# Nanobody changes at the surface of a ribosome hibernation-promoting factor

The target is a ribosome hibernation-promoting factor of the HPF/YfiA family, from Gammaproteobacteria.

Target sequence: MDVTDALRDYVGEKLSRLERHFDKITNVQVIMEVEKLKQKIEATLRIAGGEIVANAEHEDMYAAIDLLIDKLDRQ

Starting nanobody, numbered sequentially: EVQLVESGGGLVQPGGSLRLSCTASGMDTSYYEMGWYRQAPGNQRELAATISNKGFTIYADSVKGRFTISRDKNTVYLQMNSLKPEDTAVYYCHLRIKDYLGYSSHYWGQGTQVTVSS

This is the structural model for those sequences.
């Protein structure tokens, strides 16, 4: 799996902005799977009330990240 | 001068565990990522896991639930459990430093062999 600098920066920036929406994020874990036609991402956030997990996939990883963030924001 | 010192590889039976370590020195920056990439013969080097100095972790799906990356100051550890023959590869410690202009510098360790075989 090939994860570029730009991709790591994008996901890191988007996840860091979630700290404004959740109290006491203590840990963030991301799992990525990169295939030619399918880009998958899963994130686990540890917060004061437990854990929040979301998954997303799309043909484009940046779009998958955006979908993931939207799902996390709605929780 | 940036230096990376790796240790912890070896030969292990399937189902076994190994712990890799890598210590970075000579860094003068507020942002960096450290982790491991692995390369089996005939394949491209691939990400296994990374962790940033802020504690953000990224794992490849192929190691999910089996490998755990952690950081103690400028040393990172990769705990590898439930090892499979498919995990056989040279594991390279990797350091990414980003400067104020947004340019990244990449540093690689010498590699440590992990062999999973009965």
């Amino acid at each position: 799996m090939d994860v570029t600098d730009a991709l790591r920066d994008y996901v890191g920036e988007k996840l860091s902005r979630l700290e404004r929406h959740f109290d006491k994020i203590t840990n963030v874990q991301v799992i990525m799977e990169v295939e030619k036609l399918k880009q998958k991402i899963e994130a686990t956030l540890r917060i004061a009330g437990g854990e929040i997990v979301a998954n997303a996939e799309h043909e484009d990883m940046y779009a998958a990240i955006d979908l993931l963030i939207d799902k996390l924001d709605r929780q | 001068e940036v230096q990376l010192v790796e240790s912890g590889g070896g030969l292990v039976q399937p189902g076994g565990s190994l712990r890799l370590s890598c210590t970075a020195s000579g860094m003068d920056t507020s942002y960096y990522e450290m982790g491991w990439y692995r390369q089996a013969p005939g394949n491209q080097r691939e990400l296994a896991a990374t962790i940033s100095n802020k504690g953000f972790t990224i794992y490849a799906d192929s190691v999910k639930g089996r490998f755990t990356i952690s950081r103690d100051k400028n040393t990172v550890y990769l705990q590898m459990n439930s090892l499979k023959p498919e995990d056989t590869a040279v594991y390279y410690c990797h350091l990414r430093i980003k400067d104020y202009l947004g340019y990244s510098s990449h540093y690689w360790g010498q590699g440590t062999q992990v062999t999973v075989s009965s």

All structures here are modelled, and the binding outcomes drawn from them are predictions rather than measurements.

## CDR3 and the CDR2 strand

Q: What does R96L/S104G do to the starting nanobody?

A: The variant comes out far behind in the prediction, with no reliable binding position. In the starting design, Arg96 forms salt bridges with target Asp5 and Asp9, while Ser104 only grazes Asp5. Leucine cannot pair with those acids, a likely cost, although glycine may also loosen the loop.

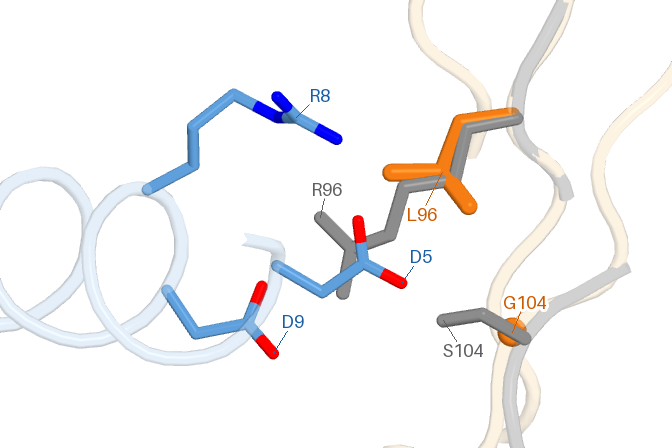
R96L/S104G is overlaid on the earlier pose, with old side chains gray, new ones orange, and target Asp5, Arg8 and Asp9 blue. Throughout, dashed lines are the polar contacts of just the one model drawn; some don't hold up in repeat predictions, and the text doesn't count them.

Q: How does F56H/T57L fare in CDR2?

A: It is expected to be a much weaker binder, so the starting design remains the current lead. Binder Phe56 rests against target Gly12, Ser16 and Val28, and Thr57 pairs its backbone with target Val28 and Val30. The variant cannot be placed with confidence; perhaps the smaller, more polar histidine fills this site poorly, or leucine suits the strand less well.

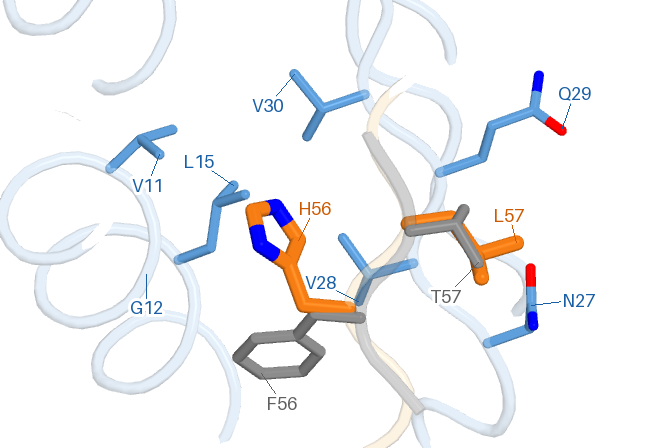
F56H/T57L is overlaid on the earlier pose near target Gly12, Leu15, Val28 and Val30.

Q: What about T57E/Y59M?

A: The modelled interaction gets stronger, making this the current lead. Glu57 keeps the backbone pairing, and its longer side chain hydrogen-bonds to target Asn27 and Gln29. Met59, like tyrosine, lies against Gln29 and pairs with the backbone of target Val30 and Met32. Binder Thr50 and Gly55 gain hydrogen bonds to target Arg8 and Asn27, respectively. Glutamate looks the likelier contributor, but neither change is tested alone.

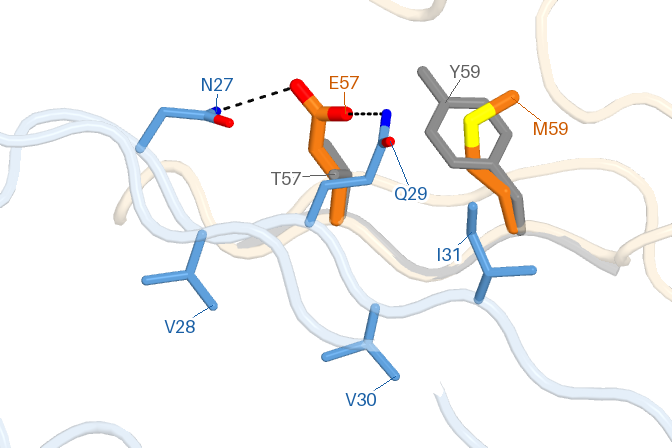
T57E/Y59M is shown beside target Asn27 through Ile31.

Q: Does S30T/Y100P make a difference?

A: It comes out about level in the prediction and is not kept. Neither binder position makes lasting contact with the target before or after, which may be why even a rigid proline is tolerated.

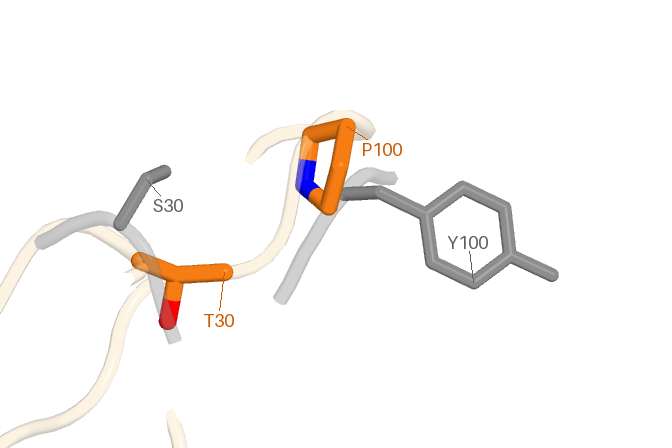
S30T/Y100P is shown with no target residue near enough to draw.

Q: What follows from M59V/R96K?

A: The modelled interaction gets far weaker, and the current lead stays. No dependable pose emerges. Lysine keeps the charge of Arg96 but lacks its broad guanidinium group, which may be needed to span target Asp5 and Asp9. Valine may also be too short to replace methionine against target Gln29.

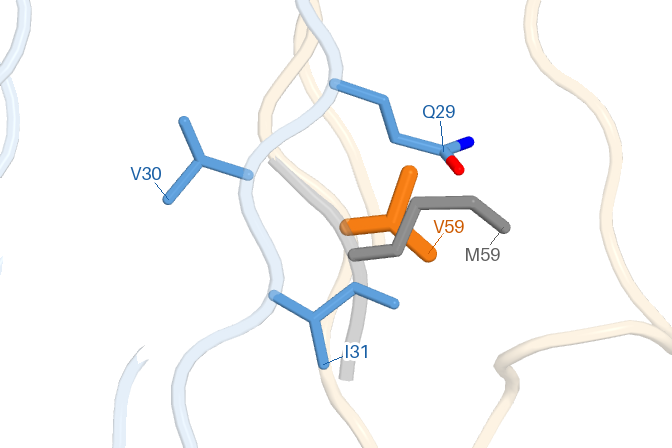
M59V is shown with target Gln29, Val30 and Ile31.

## The strand pairing and nearby loops

Q: Where does Y32N/E57T/M59Y/L101G land?

A: It comes out behind in the prediction and is dropped. Restoring Thr57 and Tyr59 preserves the backbone pairing but gives up the hydrogen bonds to target Asn27 and Gln29, along with binder Thr50's bond to target Arg8. Positions 32 and 101 have no steady contacts, so the reversal in CDR2 is the more plausible cause.

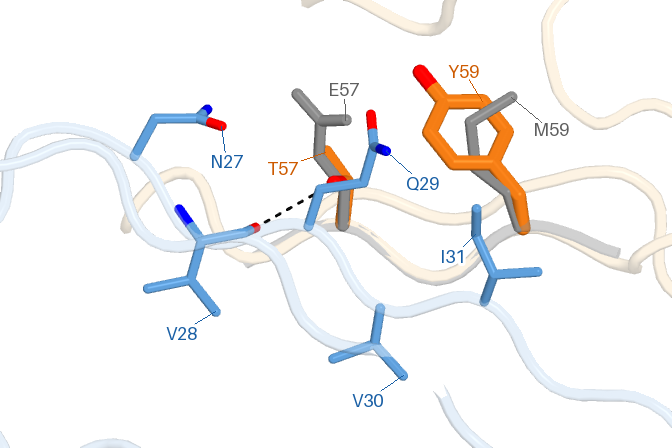
E57T/M59Y is shown along target Asn27 through Ile31.

Q: How does I58V/S104D compare with the current lead?

A: This variant is expected to be a weaker binder and is set aside. Val58 still touches target Arg8, as isoleucine does, but Thr50 loses its bond to that arginine. Asp104 puts a negative charge near target Asp5 and Asp9, where serine is neutral. Repulsion and the smaller side chain at 58 could both contribute.

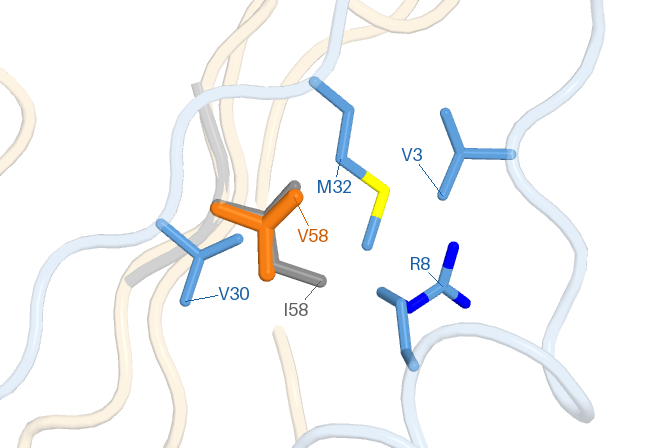
I58V is shown among target Val3, Arg8, Val30 and Met32.

Q: And G55D/H106Y?

A: The modelled interaction is essentially unchanged, and the current lead stands. Asp55 keeps glycine's bond to target Asn27 and adds a backbone bond to Val28. Tyr106 hydrogen-bonds to target Asp5, as histidine does, and also leans against it. These extra contacts bring no evident gain.

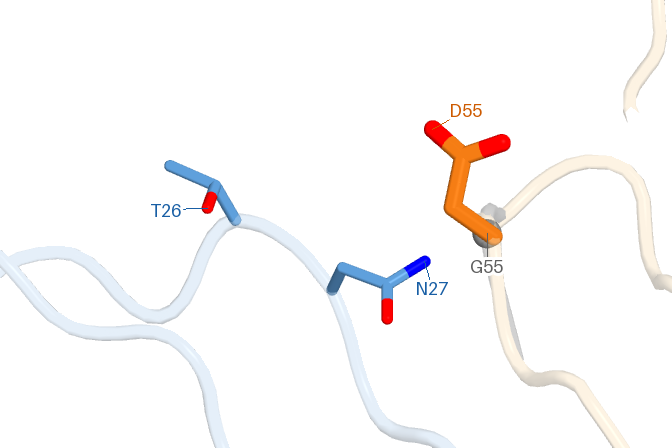
G55D is shown next to target Thr26 and Asn27.

## Between the target's helix and strand

Q: What happens with G55E/F56R/K98E/S104K?

A: It falls far behind in the prediction, lacks a trustworthy pose and is discarded. In the current lead, Phe56 nestles among target Val11, Gly12, Leu15, Val28 and Val30, a nonpolar patch probably ill suited to arginine. K98E also turns a salt-bridge partner of target Asp9 into a like charge. The four effects cannot be separated.

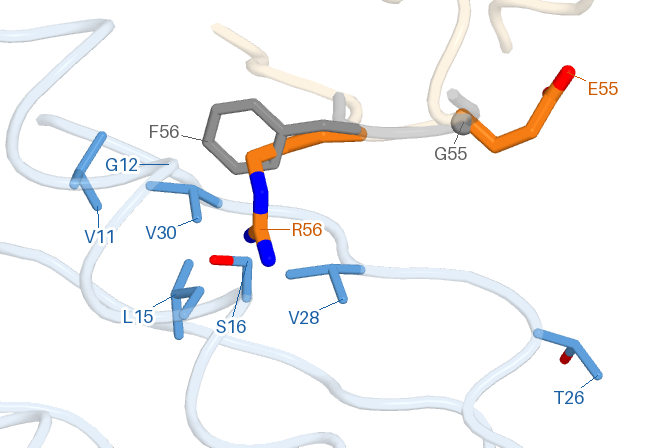
G55E/F56R is overlaid on the earlier pose near target Val11, Leu15, Val28 and Val30.

Q: What is the effect of E33Q/F56Y/E57Y/R96N?

A: A much weaker binder is expected, and nothing is carried forward. The changes remove the charges that pair binder Glu33 with target Arg8 and binder Arg96 with target Asp5 and Asp9. They also replace the glutamate that bonds to target Asn27 and Gln29. With no reliable complex, this says little about Tyr56 itself.

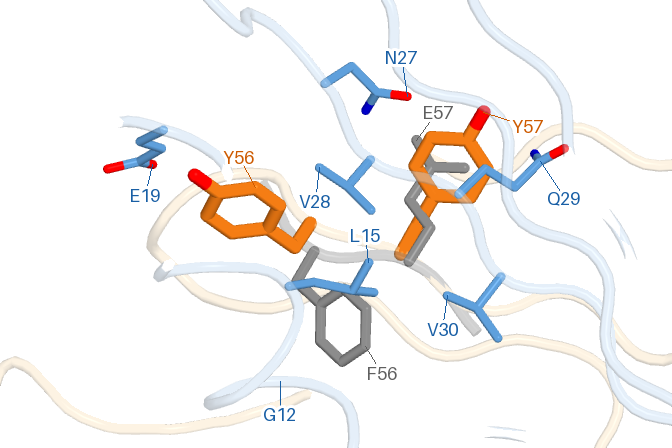
F56Y/E57Y is overlaid on the earlier pose near target Leu15, Glu19, Asn27 and Gln29.

Q: How does G55K/E57I/R96K/S104N turn out?

A: The modelled interaction becomes far weaker, leaving the current lead in place. Isoleucine cannot make Glu57's side-chain hydrogen bonds, and lysine again stands in for Arg96. Either could explain the loss, though the variant's placement is too uncertain to tell.

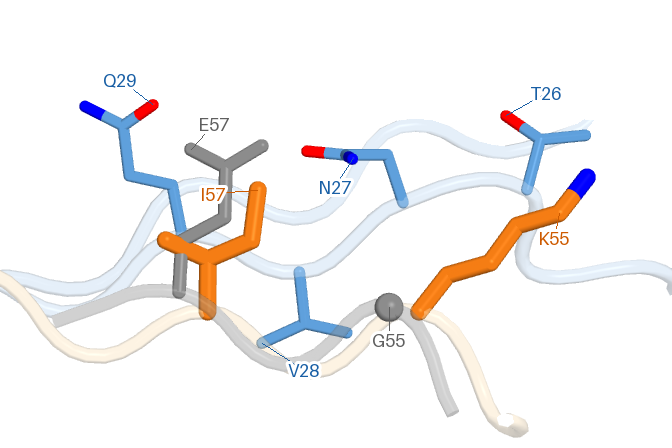
G55K/E57I is shown with target Thr26 through Gln29.

Q: What comes of T29I/F56Y/M59Y/L101Y?

A: It comes out ahead in the prediction, and all four changes enter the current lead. Tyr56 keeps phenylalanine's contacts with target Gly12, Leu15 and Val28, gives up Val11 and Val30, and hydrogen-bonds to Glu19 and the backbone of Ser16. Binder Lys54 also gains a bond to Ser16, while those from Thr50 and Gly55 disappear. Tyr59 makes the same contacts as methionine, and binder positions 29 and 101 make no steady ones. The Tyr56 hydroxyl is thus a plausible, unproven source of the gain.

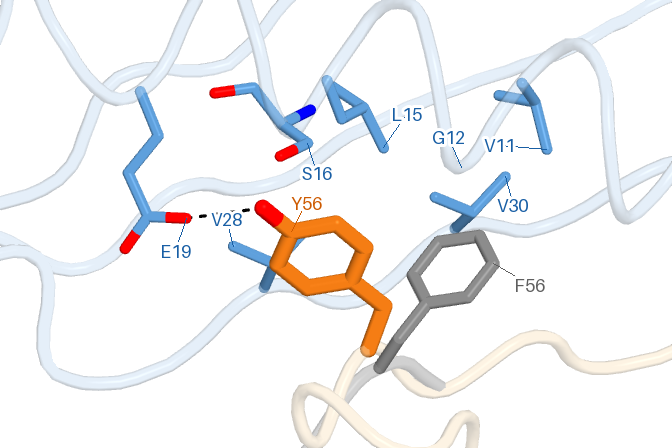
F56Y is shown among target Gly12, Leu15, Ser16, Glu19 and Val28.

Q: What does Y56F/E57Q do?

A: The modelled interaction gets weaker, so Tyr56 and Glu57 stay. Phenylalanine returns to the nonpolar patch without the bonds to target Ser16 and Glu19. Gln57 retains the backbone pairing and the bond to target Gln29, but loses Asn27. Either set of missing polar contacts may matter.

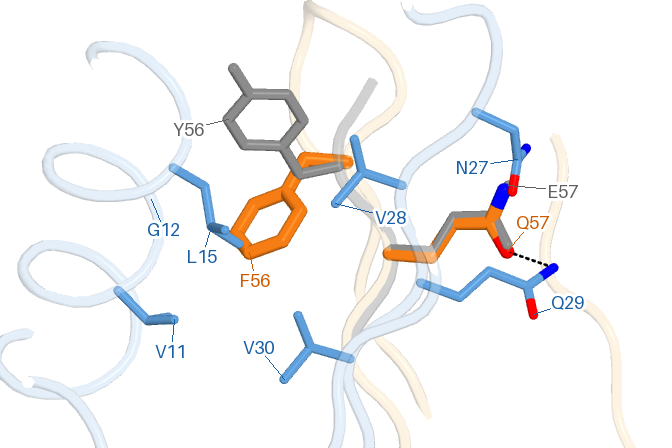
Y56F/E57Q is shown with target Val11, Leu15, Asn27 and Gln29.

## CDR1, CDR2 and CDR3 around the helix

Q: How does S30T/Y103K fare?

A: It is expected to be a stronger binder and becomes the current lead. Direct contacts do not explain this, since neither position steadily touches the target before or after. Lys103 might offer longer-range attraction to the acidic target, but that is conjecture.

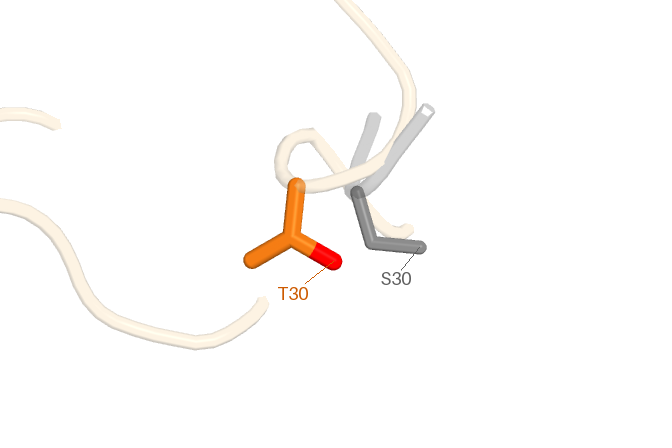
S30T is shown with no target residue within drawing range.

Q: What about E33W/I58F/R96S/H106R?

A: This variant comes out far behind in the prediction and is not adopted. Trp33 lies against target Arg8 and bonds to Asp9, Phe58 adds contact with target Val11 and Val30, Ser96 bonds to Arg8, and Arg106 forms salt bridges with target Asp2 and Asp5. However, the salt bridges from binder Glu33 and Arg96 are gone, as is Tyr37's bond to Arg8. The new contacts apparently cannot replace that network.

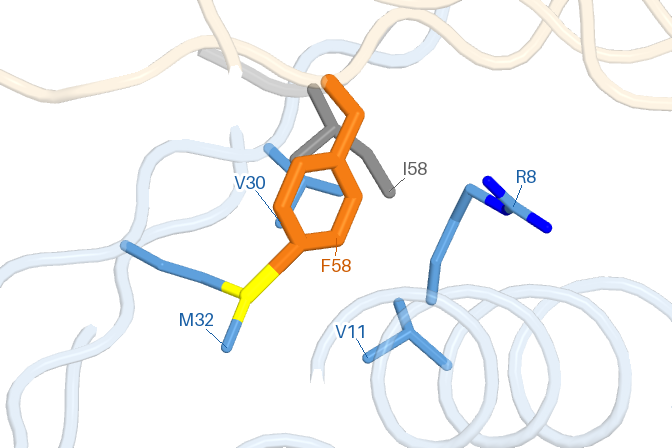
I58F is shown among target Arg8, Val11, Val30 and Met32.

Q: Where does E33W/Y56S land?

A: The modelled interaction gets much weaker, with no settled pose, and the current lead holds. Tryptophan cannot form binder Glu33's salt bridge to target Arg8. Serine keeps a hydroxyl at 56, but probably can neither cover target Leu15 and Val28 nor reach Glu19 as tyrosine does.

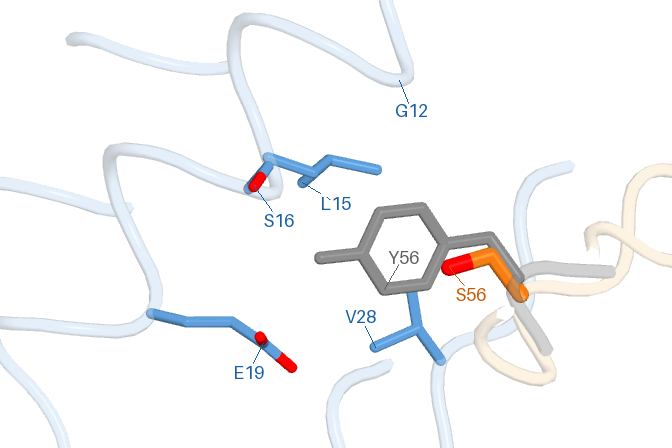
Y56S is overlaid on the earlier pose near target Leu15, Ser16, Glu19 and Val28.

Q: What is the result of Y59A/R96N?

A: It is expected to be a far weaker binder and is dropped. Alanine can in principle maintain backbone pairing, but offers little of tyrosine's surface to target Gln29. Asparagine has no charge for target Asp5 and Asp9. Both explanations are inferences, as the variant has no convincing binding position.

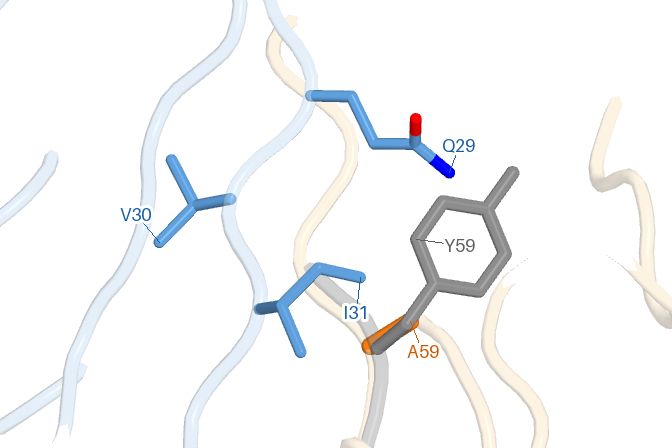
Y59A is shown beside target Gln29, Val30 and Ile31.

Q: How does Y56F/I58T/Y59S/S104D compare?

A: The prediction puts it far behind the current lead, without a dependable pose. It removes Tyr56's hydroxyl and puts smaller, polar residues where Ile58 meets target Arg8 and Met32 and Tyr59 meets target Gln29. Asp104 may again repel the helix's acids. These costs plausibly add up.

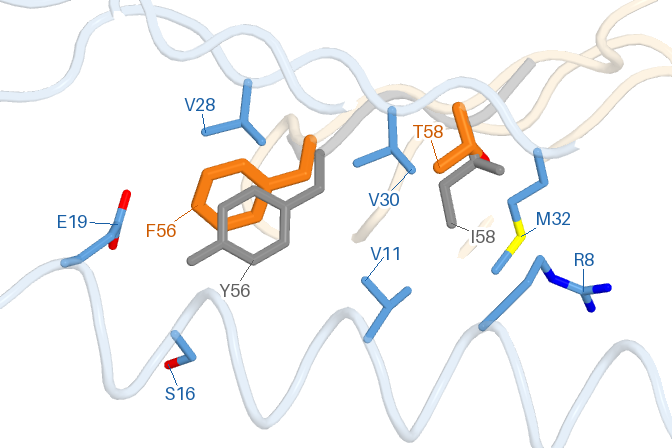
Y56F/I58T is overlaid on the earlier pose near target Arg8, Ser16, Glu19 and Met32.

## The whole interface

The best design overall carries T29I/S30T/F56Y/T57E/L101Y/Y103K. It is expected to be a much stronger binder than the starting nanobody, and its interface is modelled with confidence.

Final sequence: EVQLVESGGGLVQPGGSLRLSCTASGMDITYYEMGWYRQAPGNQRELAATISNKGYEIYADSVKGRFTISRDKNTVYLQMNSLKPEDTAVYYCHLRIKDYYGKSSHYWGQGTQVTVSS

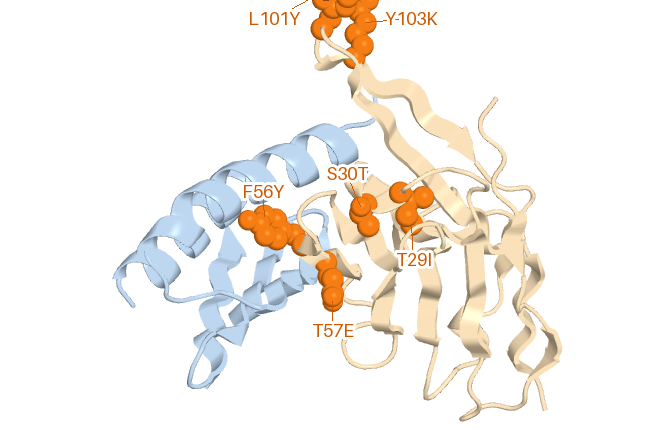
The final complex shows the target in pale blue and the binder in pale orange, with side chains that differ from the start as orange spheres.

The predictions favor a binder that extends the target's sheet, pairing the backbone of binder residues 57, 59 and 61 with target Val28, Val30 and Met32. Along that strand they favor glutamate at 57 to reach target Asn27 and Gln29, isoleucine at 58, and a large side chain such as tyrosine or methionine at 59. Position 56 suits a six-membered aromatic ring between helix and strand, with tyrosine also reaching target Ser16 and Glu19.

On the helix, they favor matched charges: binder Glu33, supported by Tyr37, for target Arg8; Arg96 for target Asp5 and Asp9; and Lys98 for Asp9. Every variant replacing binder Glu33 or Arg96 falls far behind, even with lysine at 96. The predictions also argue against an acid at 104, histidine, arginine or serine at 56, and smaller residues at 58 and 59. Because the changes always come in groups, these preferences rest on patterns across variants rather than tests of single residues.